User: My target is a P-loop containing nucleoside triphosphate hydrolase protein from leotiomyceta: MANSDPDSPVVSILFLGDAGCGKSTFFSRISQGAVGQQADRRIAPLRDGDQPFVYDIKFCNRPFRFRLYDTASPENWKLLRPDVVVLCFDVSQRLSMIHMQRYWINETIKSFMQERELPIIVLGLKRDLRSEEDPNGIIYPQEAYRIAQEMRCDKYMECSAVTGELLKEAWEDICKTGAQTTNKVDGLQGLSEGGCLIM

The starting design is a 78-residue minibinder: MRPEELSANQLLSMFTGEELRELEEIEEYEDMVEYLEEKGLRERIREYADVWDAIGESYDYEELLELIWRAVERYRRR

Backbone model:
Amino acid sequence: MANSDPDSPVVSILFLGDAGCGKSTFFSRISQGAVGQQADRRIAPLRDGDQPFVYDIKFCNRPFRFRLYDTASPENWKLLRPDVVVLCFDVSQRLSMIHMQRYWINETIKSFMQERELPIIVLGLKRDLRSEEDPNGIIYPQEAYRIAQEMRCDKYMECSAVTGELLKEAWEDICKTGAQTTNKVDGLQGLSEGGCLIM
Amino acid sequence: MRPEELSANQLLSMFTGEELRELEEIEEYEDMVEYLEEKGLRERIREYADVWDAIGESYDYEELLELIWRAVERYRRR
Repeated sequence: MANSDPDSPVVSILFLGDAGCGKSTFFSRISQGAVGQQADRRIAPLRDGDQPFVYDIKFCNRPFRFRLYDTASPENWKLLRPDVVVLCFDVSQRLSMIHMQRYWINETIKSFMQERELPIIVLGLKRDLRSEEDPNGIIYPQEAYRIAQEMRCDKYMECSAVTGELLKEAWEDICKTGAQTTNKVDGLQGLSEGGCLIM
Repeated sequence: MRPEELSANQLLSMFTGEELRELEEIEEYEDMVEYLEEKGLRERIREYADVWDAIGESYDYEELLELIWRAVERYRRR
């Protein structure tokens, strides 16, 4: 059956962002597995006390164990040693993007990047709520890409956990980014290439 | 970074939800090209920093369109 080998590389992913920006819904949706589960879209909420949420996933027949945390984790998130940080904001709430720019990126640098580098992904959540009629001004994707670049983050992506739009794609990319960090640990080779290697 | 290393999510996140749903309905490559031209992608692409950094000096707009098409096709079959 599935090989949950305790020697599988462990990849810790820490999600940061304002309370209510959609992180918990994201965790609940990916816990259901496939996007568009047949039944009703109601999702049992995950308990904060059960963090880290653990997923065993194979890339190129290599097993990886992903541990997902956010700021509601029972462990003090500032003391974790994440391999990837995902900075989250709500596409429909400009204040959450401002807090990301002014607070969450700085906490990431202070807590985790004093003696090492790690990938930082910016994730726009609730993209289904983006509306031309928003009185606070729409956050178009171009603006979010620019802001992520200005923050020196590695990439920008969006999804909607409620509708599932781009959800599977975001999850896969986050996991692949995490798996790639184990390539840097493998020595002097740098980025992987050739055959079935993790890109 | 090379353009083929761009993920489908990096490419598709360039589009709003309305734009992505419209792209899903397009079944012919040439129709997608016309759609993206009407949306001004050729002029806007520099605003999508990750994507622009990947294609920058070797920029080939037709290659970008092919990458987008493949991402849309894969997404349609999700």

How does it sit?

Reply: Every structure and effect described here is computed rather than measured. Residues numbered above 100 are the target's, and the rest are the binder's.

On binder helix 1, Asn9 and Ser13 hydrogen-bond to the target backbone at Leu166 and Glu158, respectively. Leu12, Leu20 and Tyr75 gather around Leu166, while helix 4 lies along Pro141, Gln142, Tyr145 and Gln149. This design is the first incumbent, the best so far, on which mutants are built.

User: What do Asn9→Arg and Leu20→Ile do?

Reply: They are predicted to destabilize the complex severely. Asn9 originally fits against Met157, Glu169 and Ala170, and Leu20, on helix 2, against Glu165 and Leu166. The mutant cannot be placed reliably. Arginine may be too long for that niche, but either mutation could be responsible.

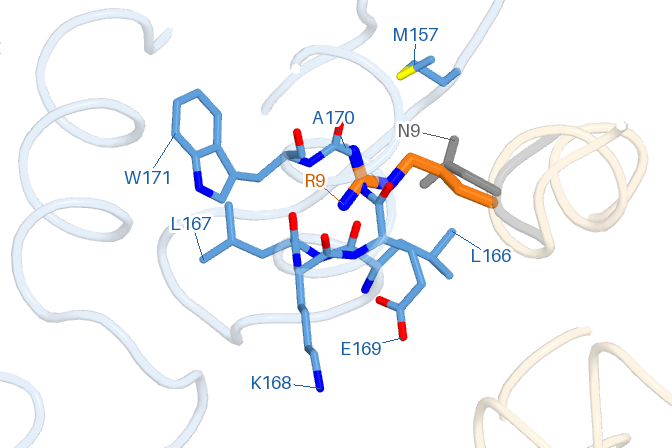
Asn9→Arg overlaid on the earlier pose near Met157, Leu166 and Glu169, with the old side chain gray, the new one orange and target residues blue. The close-ups each come from a single predicted structure, whose polar contacts are dashed; the description keeps to bonds found in a majority of the models.

User: And Gln10→Phe with Ser13→Asp?

Reply: Predicted binding is greatly reduced. In the incumbent, Gln10 touches Lys155 and Ser13 rests against Met157 and Glu158; the mutant's arrangement is uncertain. An aspartate beside acidic Glu158 could plausibly be repelled.

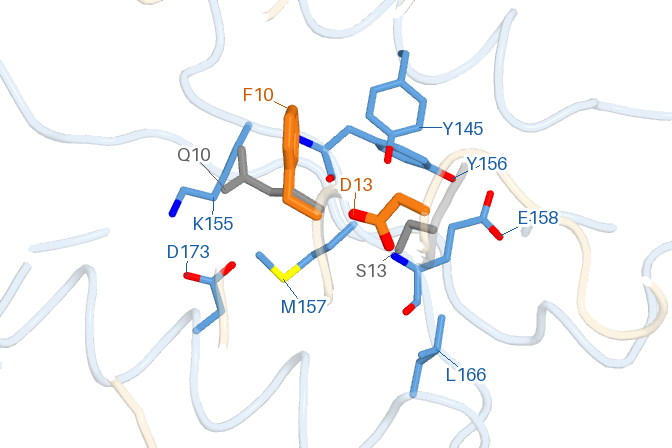
Gln10→Phe and Ser13→Asp overlaid on the earlier pose, with Tyr145, Lys155 and Glu158.

User: What about Leu20→Gln and Tyr75→Val?

Reply: This mutant comes out far behind in the prediction, with no dependable placement. Both original residues cover Leu166, and Tyr75, on helix 5, also hydrogen-bonds to its backbone. Polar glutamine and short valine probably shelter that leucine poorly.

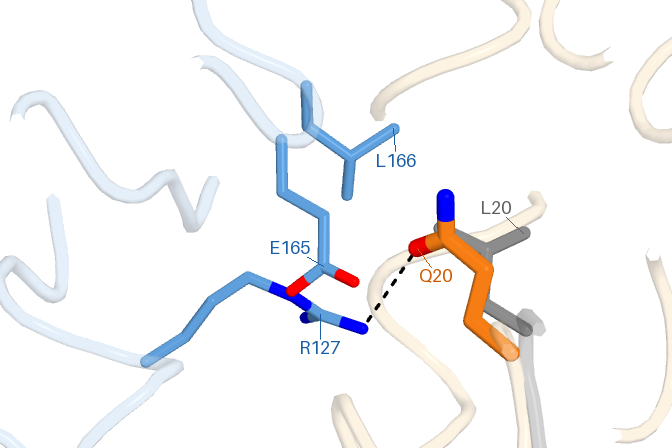
Leu20→Gln with Arg127, Glu165 and Leu166.

User: Arg44→Asn and Arg74→Leu?

Reply: Predicted binding is essentially unchanged, so the incumbent stays. Helix 4 loses Arg44's glancing contact with Gln142, and helix 5 loses Arg74's salt bridge to Glu172. Elsewhere, Asn9 gains packing against Leu166 and Leu20 leaves Glu165. The salt bridge appears dispensable.

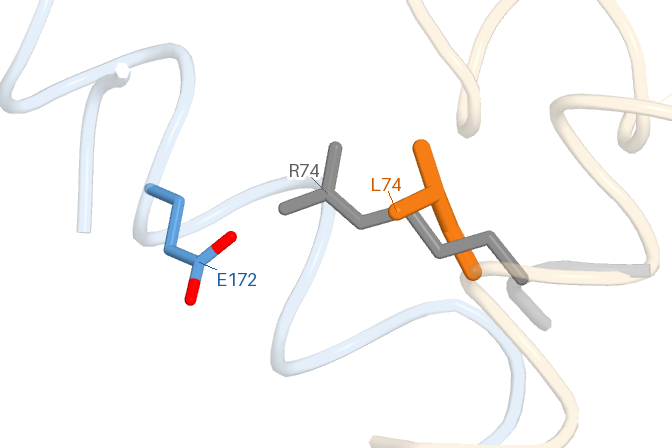
Arg74→Leu with Glu172.

User: Asp50→Arg and Arg78→Lys?

Reply: The mutant comes out about level in the prediction and is not kept. Arg50 gives up the aspartate's contact with Tyr145 and its bond to the Tyr156 backbone, and the binder's last residue stops brushing Glu169. New contacts may compensate: Trp52 meets Tyr145, and Tyr48 bonds to the Gln142 backbone.

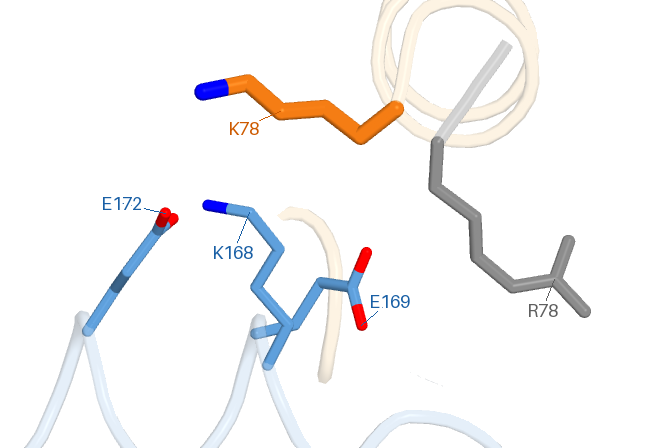
Arg78→Lys with Lys168, Glu169 and Glu172.

User: What does Pro3→Ser do alone?

Reply: It is predicted to destabilize the complex. Neither residue holds a lasting target contact from this opening loop, though Gln10's backbone bond to Tyr145 disappears. Direct contacts don't explain the result.

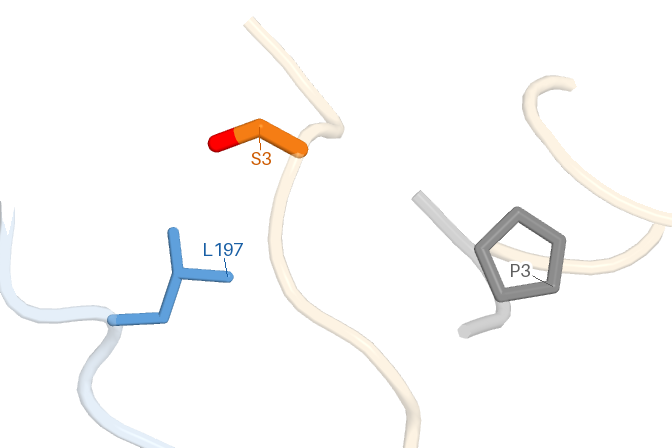
Pro3→Ser with Leu197, the old binder overlaid on the new pose.

User: Asn9→Gln with Ala49→Ser?

Reply: Predicted binding is reduced. Gln9 still touches Met157 and Glu169, but loses Ala170 and bonds to the backbone of Glu158 instead of Leu166. On helix 4, Ser49 drops alanine's contact with Gln149. Glutamine's extra methylene may misplace the amide, although the two effects cannot be separated.

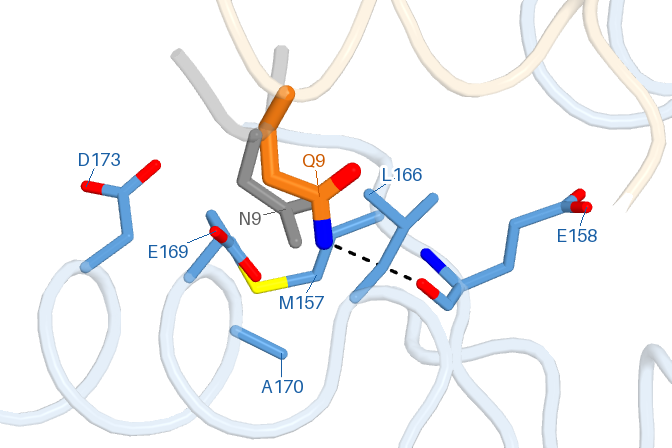
Asn9→Gln with Met157, Glu158, Leu166 and Ala170.

User: Ser13→Ile with Asp53→Glu?

Reply: This pair comes out ahead in the prediction and becomes the incumbent. Ile13 gives up serine's bond to Glu158 but nestles among Pro141, Tyr156, Glu158 and Leu166, its backbone bonding to Arg127. Glu53, on helix 4, loses aspartate's bond to Gln149. The binder shifts, bringing Trp52 onto Tyr145 and breaking Gln10's backbone bond there. Added nonpolar packing at position 13 is a likely contributor, though it is not isolated.

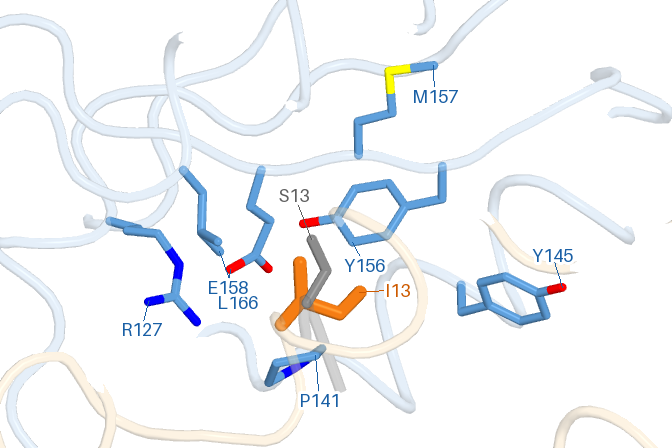
Ser13→Ile with Arg127, Pro141, Tyr156, Glu158 and Leu166.

User: Asn9→Leu and Tyr48→Arg?

Reply: Predicted binding is sharply reduced, and no trustworthy arrangement emerges. The incumbent's Asn9 bonds to the backbones of both Glu158 and Leu166, which leucine's side chain cannot do. On helix 4, arginine also replaces a ring resting against Pro141 and Gln142. Either loss could matter.

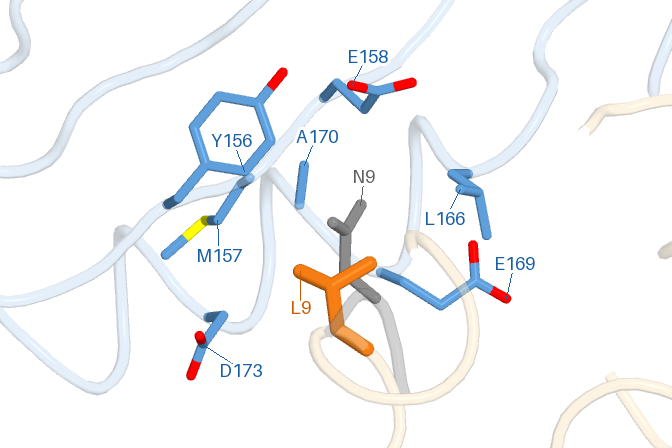
Asn9→Leu with Met157, Glu158 and Leu166.

User: How about Trp52→Tyr?

Reply: It is predicted to stabilize the complex and is carried forward. Both rings lean on Tyr145, but the mutant adds a hydrogen bond from Ala54's backbone to Gln149. The smaller ring may let helix 4 settle more comfortably.

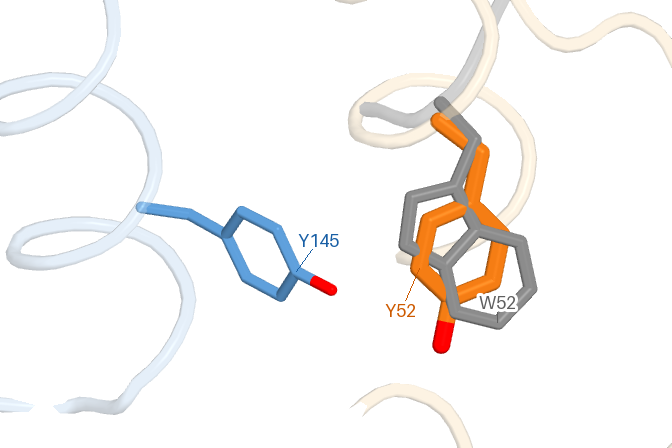
Trp52→Tyr with Tyr145.

User: Leu12→Arg and Tyr75→Phe?

Reply: They come out far behind in the prediction. Leu12 and Tyr75 both lie against Leu166, with Tyr75 also touching Glu169; the replacements cannot be located with confidence. A charge beside the target's leucine seems unfavorable, though the missing tyrosine hydroxyl may also count.

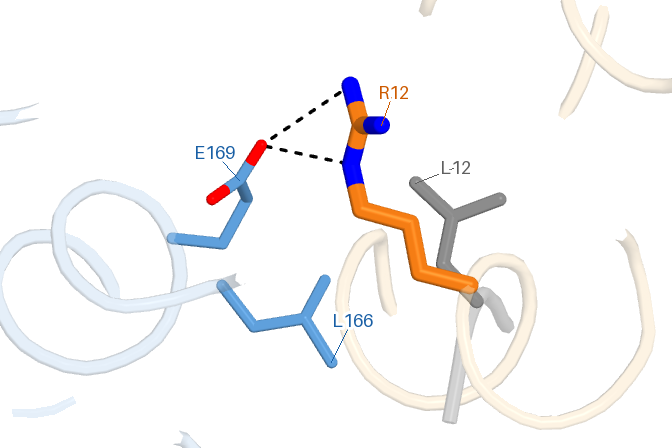
Leu12→Arg with Leu166 and Glu169.

User: Ala8→Thr and Tyr48→Phe?

Reply: Predicted binding is improved, making this the incumbent. On helix 1, Thr8 presses against Glu169, which alanine only grazes. Phe48 stays on Pro141 and Gln142, while losing the Gln142 hydrogen bond and the Tyr145 contact. Gln149 now bonds to the backbone of Val51 instead of Ala54. Fuller packing at position 8 or a reseated helix 4 could explain the gain.

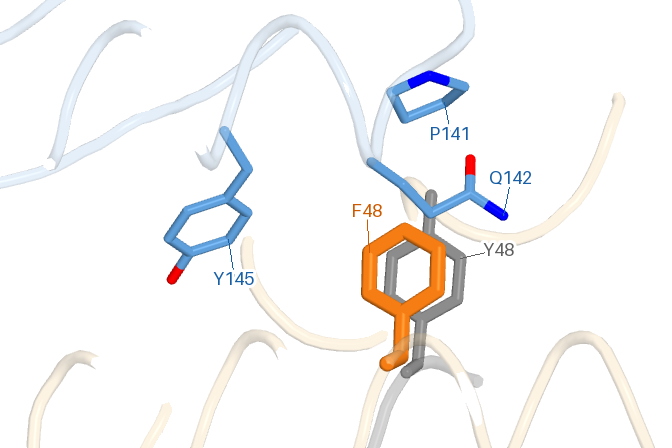
Tyr48→Phe with Pro141, Gln142 and Tyr145.

User: Ala54→Met?

Reply: Predicted binding is about the same, and alanine stays. Where alanine just skims Gln149, methionine lies against both Arg146 and Gln149, but Val51's backbone bond is lost. The changes may cancel.

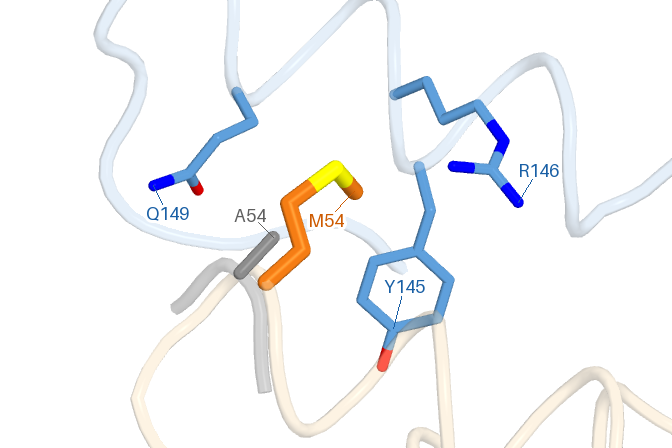
Ala54→Met with Tyr145, Arg146 and Gln149.

User: Leu6→Phe and Gln10→Tyr?

Reply: Together they are predicted to destabilize the complex greatly. Loop position 6 has no persistent target contact either way. Tyr10 touches Tyr145 without glutamine's hydrogen bond, and Val51's bond to Gln149 disappears. Ring packing seems a poor substitute, though Phe6 could also act indirectly.

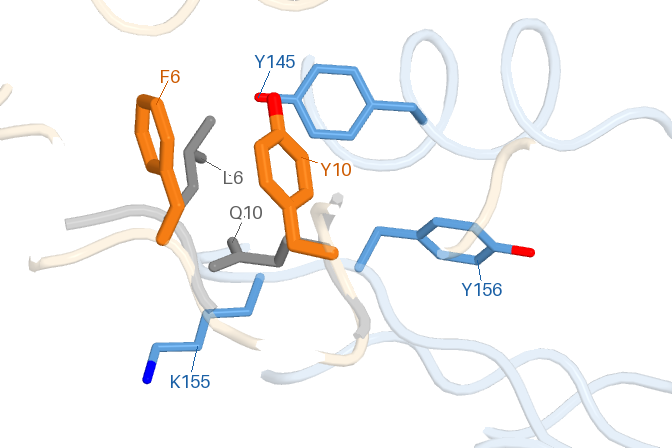
Leu6→Phe and Gln10→Tyr with Tyr145, Lys155 and Tyr156.

User: Ile13→Leu and Ile55→Glu?

Reply: The mutant comes out behind in the prediction. Leu13 keeps Arg127, Tyr156 and Glu158 as partners but trades Pro141 and Tyr145 for Met157. On helix 4, Glu55 abandons isoleucine's contacts with Tyr145 and Gln149. Both mutations take nonpolar cover from Tyr145, which may explain the decline.

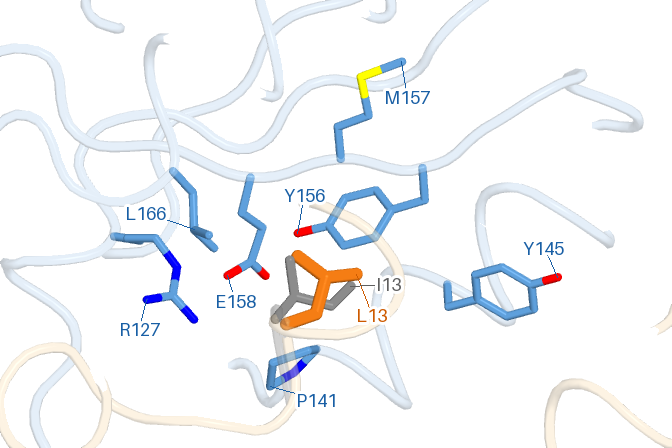
Ile13→Leu with Pro141, Tyr145, Tyr156 and Met157.

User: Which design is best overall?

Reply: The incumbent carrying Ala8→Thr, Ser13→Ile, Tyr48→Phe, Trp52→Tyr and Asp53→Glu comes out far ahead of the start in the prediction, with a confidently modelled interface.

Its sequence is: MRPEELSTNQLLIMFTGEELRELEEIEEYEDMVEYLEEKGLRERIREFADVYEAIGESYDYEELLELIWRAVERYRRR

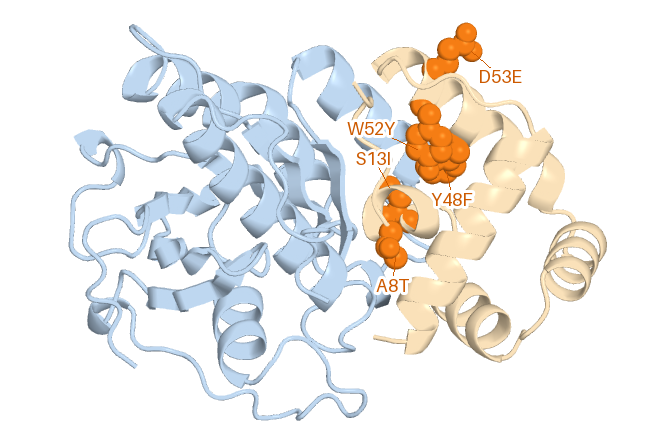
The final complex, with the target pale blue, the binder pale orange and side chains that differ from the start as orange spheres.

User: What does this target want from a binder?

Reply: On helix 1, the predictions favor a short amide at position 9 to bond with the Glu158 and Leu166 backbones, glutamine at 10 to bond with Tyr145, and isoleucine at 13 to reach Pro141 and Tyr156. They favor keeping Leu12, Leu20 and Tyr75 around Leu166. On helix 4, they favor Tyr52 and nonpolar Ile55 against Tyr145, and Phe48 against Pro141, the last tested together with Thr8.

Designs fare worse with charges at 12, 13, 48 or 55, rings at 10, or replacements for Asn9, though these lessons all come from paired mutations. Pro3 is also better kept. The Arg74 salt bridge and extra bulk at 54 appear to add little to predicted binding.